The target is the adaptor protein ClpS core domain-containing protein from Chamaesiphon.

Target sequence: MSVETIEQRSTSRKLAPNYRVLLHNDDFNSMEHVVQVLMTNIPHMSETKAISVMMEAHQNEMALVIVCNQEHAEHYCDVLKSHGLTSTIEPAE

Starting nanobody, numbered sequentially along the chain: DVQLQASGGGSVQAGGSLRLSCVASQNLSRFTGVGWYRQVPGSQRERVALIYRGYASYAGSVEGRFTISRDNAKNSIYLQMNNLKPEDSAVYYCRAESRRAYWGQGTQVTVSS

The two are predicted to dock like this:
């Protein structure tokens, strides 16, 4: 008898995959506009955090805005784009 | 209307230093954001350094070598550029913003190997 294979049932919940919403650097938008759009449209986005996100995008070409489920990430990305910002999403690990 | 006058460019050998100055025609303290940008012919203008509400940020290519500062009493924005490299050669522009942005005329920096 080779190695015994036992199927085990798990009662774990399936979790929706998380996505990262990213802000990319650009030269067209004012710093004030970027900060304002983030604060207005991203939940729990403080002024200090919005400034940090804007500065990180400038320094590192992109910055993390928020991690959320795919539906919300697509919505936030679309909202950021609708205000003239450059945004993408990617799966979170 | 706001006028910004950039100066201090010139030619320097690689490893050298330059200090750029930008003088504003109005009280600089009214601006929440200030910065320096550069452009090489045929390329898009790139952000080099900025100050927004007291926080400073730098492009990765210049971090540790360049320092942006502002002196509201002199209505001036500065860019101290140390350990200059040939790839730093460009026209440098200052920028100030509040609800809208204002640009200075450029000052040429040329770094020879």

All structures and binding effects described here were predicted from computer-built interfaces rather than measured.

## Round 1: positions 56 and 57

The first edits, both in the binder's CDR2, were A to D at position 56 and S to E at position 57. A56 grazed target M55, while S57 packed against that residue and hydrogen-bonded to its backbone and to target H58. The variant ranked far lower than the starting design, with no reliable pose. Adjacent carboxylates probably suited neither a nonpolar methionine nor its backbone carbonyl.

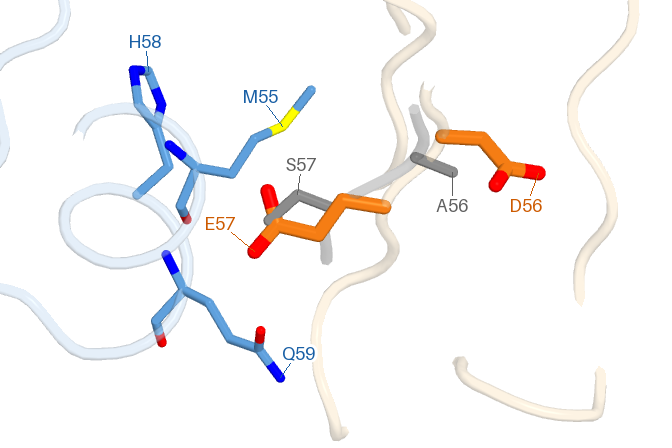
The edits at positions 56 and 57 near target M55, H58 and Q59, with old side chains gray, new ones orange and target residues blue. Throughout, dashed lines are the polar contacts of just the one model drawn; only those that persist from model to model count as bonds in the text.

## Round 2: positions 33 and 97

Next came G to F at position 33, in CDR1, and E to H at position 97, in CDR3. G33 brushed target M31; E97 rested on target S30 and M31 and hydrogen-bonded to the backbone of M31 and E32. The modelled interaction became much weaker, and no convincing complex emerged. Crowding by phenylalanine or loss of the glutamate's hydrogen bonds could explain this.

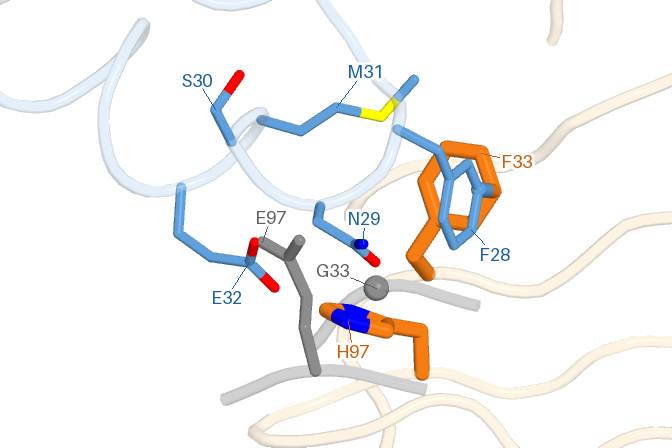
G to F at position 33 and E to H at position 97, beside target S30, M31 and E32.

## Round 3: positions 32 and 55

This round combined T to K at position 32 with Y to R at position 55. Binder T32 scarcely reached target E32, and Y55 lay against target I51. The pair ranked higher and became the incumbent. K32 formed a salt bridge with target E32, while R55 packed on target I51 and M55 and hydrogen-bonded to S52 and the T48 backbone. Either long, basic side chain may have supplied the gain.

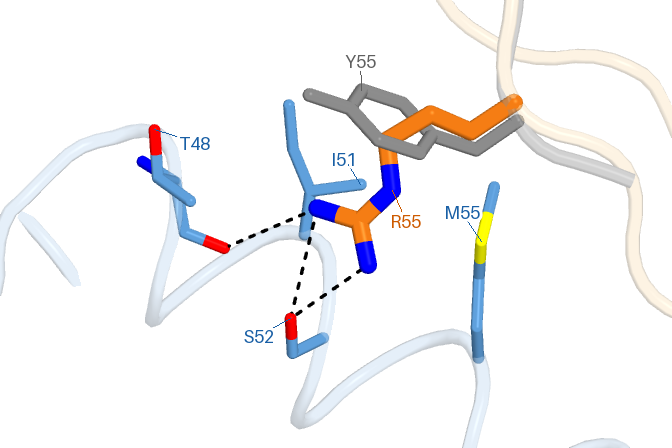
Y to R at position 55, with target T48, I51, S52 and M55.

## Round 4: position 53

The single edit was R to L at position 53, where CDR2's arginine made salt bridges with target E32 and E47. The modelled interaction grew stronger, and leucine was carried forward. Yet L53 only skimmed target E47 and I51, and binder Y52 lost its hydrogen bond to target E32. The contacts do not explain the gain, though exposed salt bridges often contribute little because water competes for both partners.

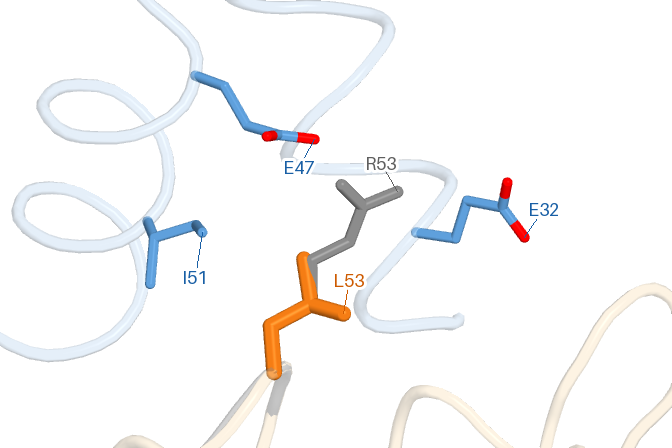
R to L at position 53, with target E32, E47 and I51.

## Round 5: positions 32 and 59

K to H at position 32 accompanied A to L at position 59. K32 paired with target E32, and A59 lightly touched target H58. This design ranked below the incumbent. Both new residues made only marginal contact, and binder E97 lost its bond to the target's E32 backbone. Shorter and mostly neutral, histidine was probably a poor substitute for lysine.

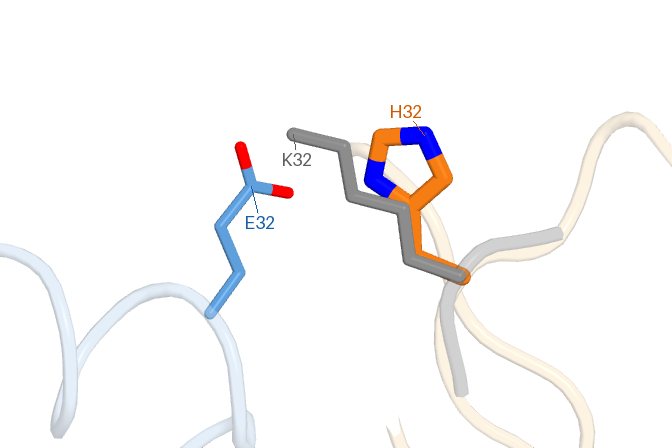
K to H at position 32, beside target E32.

## Round 6: positions 57 and 97

The edits were S to N at position 57 and E to R at position 97. S57 hydrogen-bonded to target M55, H58 and Q59, and E97 to the backbone of target M31 and E32. The ranking fell steeply, leaving no dependable pose. Arginine was the likelier cause, since it cannot accept hydrogen bonds from backbone amides as glutamate does.

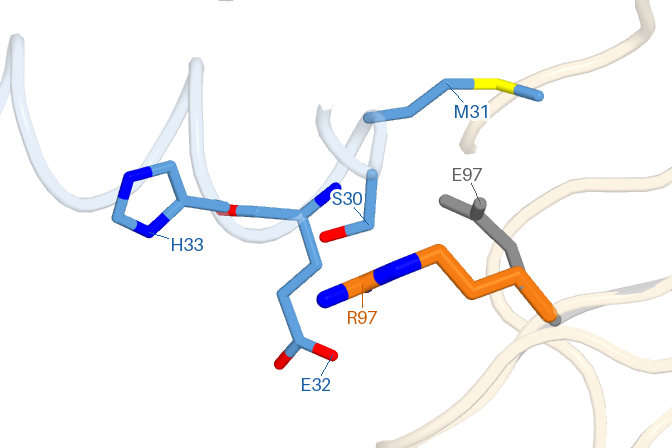
E to R at position 97, overlaid on the incumbent's pose near target S30, M31, E32 and H33.

## Round 7: positions 53 and 59

Two side chains were shortened: L to A at position 53 and A to G at position 59. L53 had grazed target E47 and I51, and A59 target H58. A weaker modelled interaction resulted. A53 and G59 retained only faint contacts, binder K32 switched from target E32 to E47, and Y52 regained its bond to target E32. Lost nonpolar surface or a looser backbone may have been responsible.

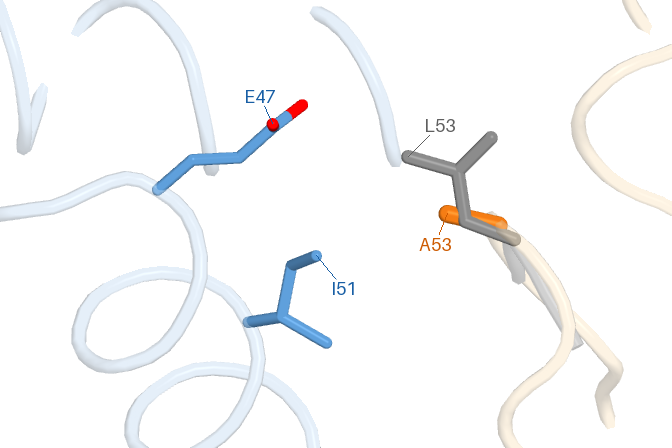
L to A at position 53, with target E47 and I51.

## Round 8: position 58

Y to T at position 58 replaced a CDR2 ring that only brushed target H58 and Q59. The variant ranked higher and took over as incumbent. Threonine touched the same residues just as lightly, so the contacts offer no explanation; an effect on the binder's own conformation is possible.

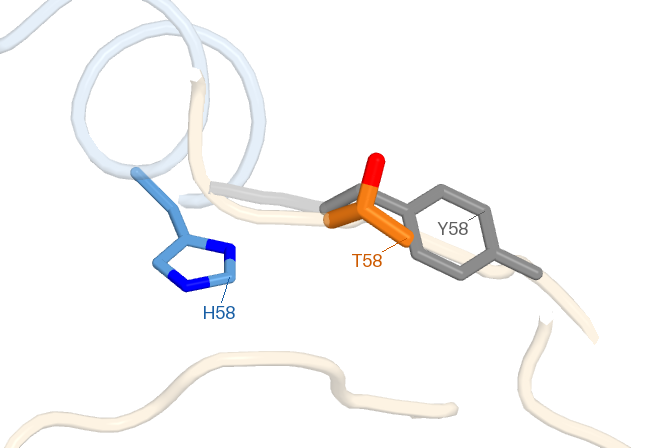
Y to T at position 58, near target H58.

## Round 9: positions 97 and 99

CDR3 received E to L at position 97 and R to E at position 99. E97 gripped the target backbone at M31 and E32, whereas R99 had no lasting target contact. The design ranked far lower and could not be placed with confidence. Leucine's side chain cannot hydrogen-bond, and the new glutamate may also have been repelled by the acidic target.

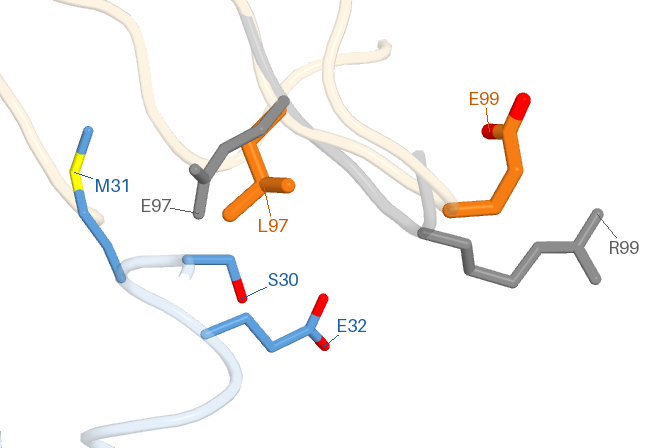
The edits at positions 97 and 99, overlaid on the incumbent's pose beside target S30, M31 and E32.

## Round 10: position 95

With R to Y at position 95, the edit fell on a CDR3 residue that skimmed target F28 and S30. The ranking was essentially unchanged, so the incumbent stayed. Y95 packed on target M31, but binder E97 came close to the like-charged target E32, and binder R47 traded its backbone partner from target D26 to N29. Gains and costs may have cancelled.

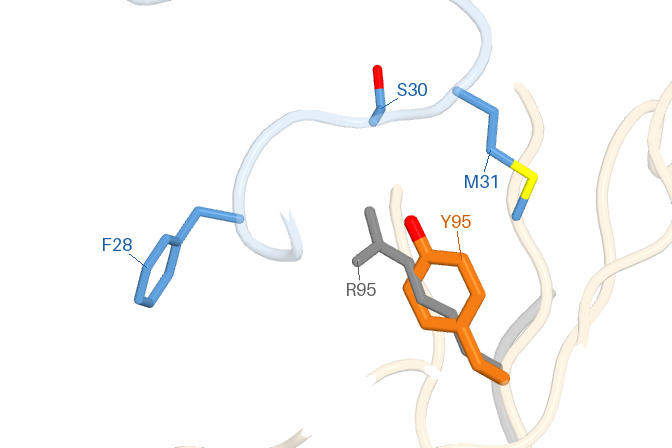
R to Y at position 95, with target F28, S30 and M31.

## Round 11: positions 52 and 99

Y to P at position 52 was paired with R to E at position 99. Y52 nestled among target M31, E32, V35, I51 and M54; R99 had no steady partner. The modelled interaction weakened sharply, without a trustworthy pose. Proline probably left this largely hydrophobic patch unfilled, although the charge reversal could have contributed.

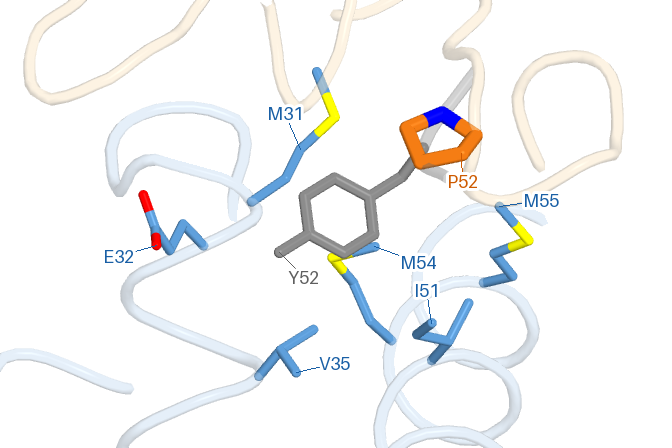
Y to P at position 52, overlaid on the incumbent's pose among target M31, V35, I51 and M54.

## Round 12: position 98

The next edit was S to N at position 98, where CDR3 just reached target E32. The variant ranked level with the incumbent and was not kept. Asparagine made the same glancing contact, suggesting that little depended on this peripheral side chain.

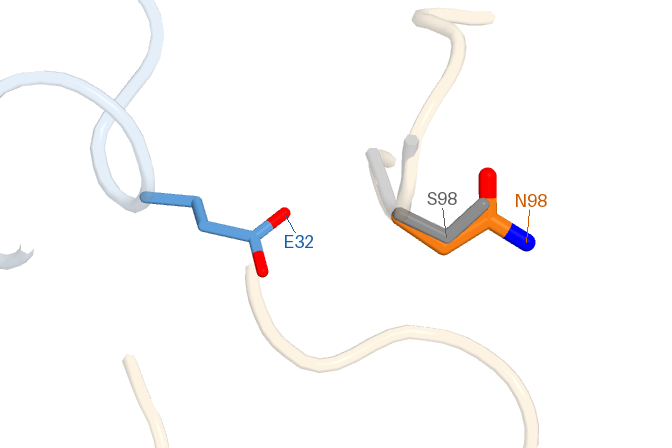
S to N at position 98, near target E32.

## Round 13: positions 32 and 50

The binder acquired K to E at position 32 and L to D at position 50. K32 had bridged to target E32, and L50 had packed on target M31, M55 and H58. The design dropped far down the ranking, and its pose was uncertain. Plausibly, one edit turned attraction into repulsion while the other pressed a charge against methionines.

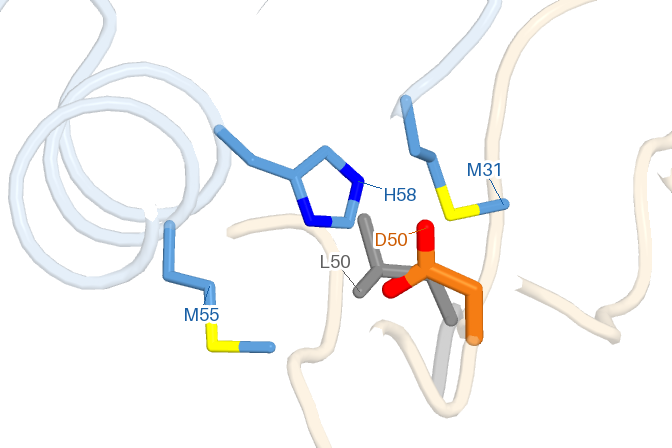
L to D at position 50, overlaid on the incumbent's pose with target M31, M55 and H58.

## Round 14: positions 57 and 59

This round made S to N at position 57 and A to N at position 59. S57 lay on target M55 and hydrogen-bonded to H58 and Q59, while A59 grazed target H58. The modelled interaction strengthened, making this the incumbent. N57 hydrogen-bonded to target H58 and the M55 backbone, N59 packed on target H58, and binder R47 gained a hydrogen bond to it. The pair apparently enclosed the histidine more fully. Asparagine's acceptance at position 57 also pointed to the arginine edit as the problem in round 6.

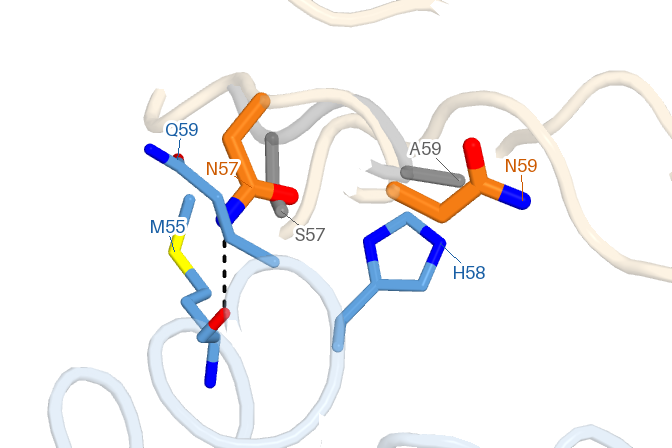
The asparagine edits at positions 57 and 59, with target M55, H58 and Q59.

## Round 15: positions 34 and 58

V to I at position 34 came with T to L at position 58. V34 brushed target M31, and T58 target H58 and Q59. The variant ranked lower. The new side chains stayed peripheral, but their neighbors shifted. Binder N57 bonded to target Q59 and N59 to the H58 backbone, while R47 lost its bond to target H58 and L53 its packing on target I51. Extra bulk may have unsettled the fit.

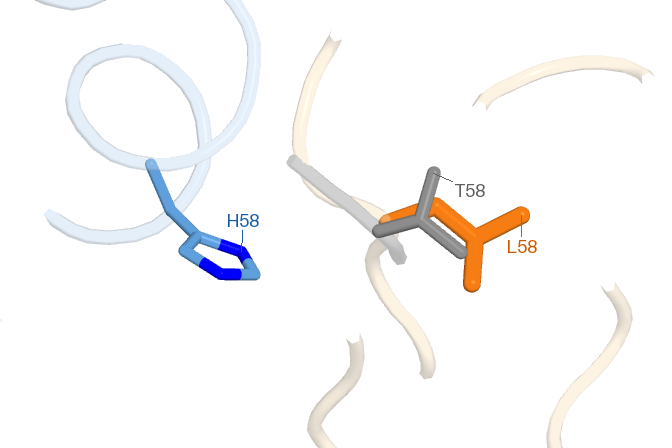
T to L at position 58, near target H58.

## Round 16: position 58

T to S at position 58 removed a methyl group from a residue barely in reach of target H58 and Q59. The modelled interaction held about steady, and threonine remained. Serine's contacts were equally slight, although binder R47 and E63 lost hydrogen bonds to target H58 and Q59, respectively. Either small hydroxyl side chain seemed adequate.

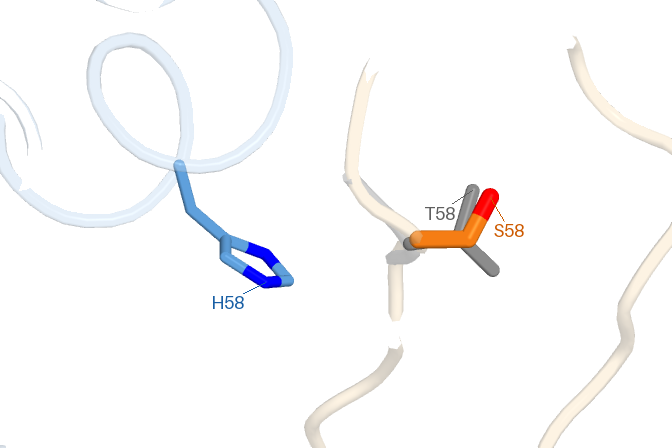
T to S at position 58, near target H58.

## Round 17: positions 52 and 95

The edits were Y to K at position 52 and R to F at position 95. Y52 covered target M31, E32, V35, I51 and M54, while R95 skimmed target S30 and M31. The result ranked far below the incumbent, with no credible pose. Because position 95 had tolerated a ring in round 10, placing lysine on the hydrophobic patch was the more probable cause.

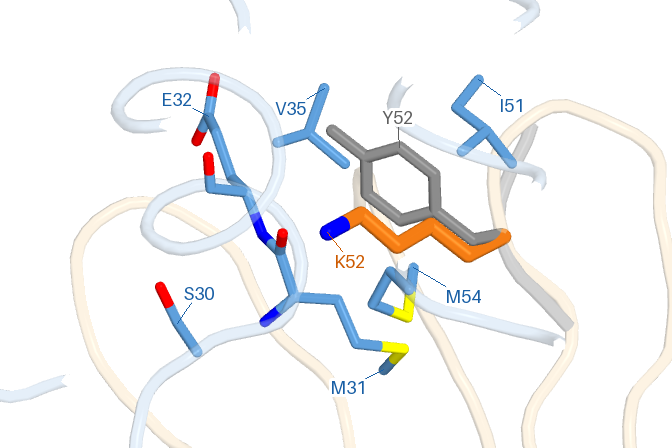
Y to K at position 52, overlaid on the incumbent's pose among target M31, E32, V35, I51 and M54.

## The final design and the target's preferences

The best design, from round 14, carried K32, L53, R55, N57, T58 and N59. It ranked far higher than the start, with a confidently predicted interface.

Final sequence: DVQLQASGGGSVQAGGSLRLSCVASQNLSRFKGVGWYRQVPGSQRERVALIYLGRANTNGSVEGRFTISRDNAKNSIYLQMNNLKPEDSAVYYCRAESRRAYWGQGTQVTVSS

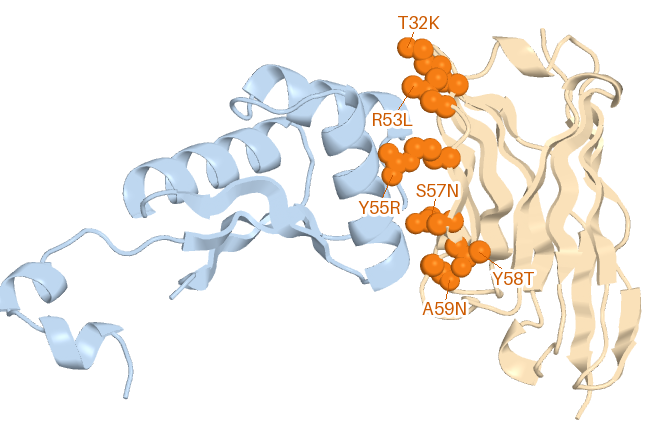
The final complex, with the target pale blue, the binder pale orange and the changed side chains as orange spheres.

The predictions favored a hydrophobic center, with binder L50 and aromatic Y52 covering the target's helical surface of M31, V35, I51, M54 and M55. They also favored keeping binder E97 as an acceptor for the target backbone at M31 and E32. Every variant that altered one of these binder residues ranked far lower, though each carried a second edit.

Around that center, they favored lysine at binder position 32 facing target E32, leucine at 53 on target I51, and arginine at 55 reaching target S52. Near target H58 they preferred asparagines at 57 and 59 and a small hydroxyl residue at 58, with the unedited framework residues R47 and E63 bonding to target H58 and Q59. They disfavored added acidic groups, charge or proline on the hydrophobic patch, and bulk at position 58.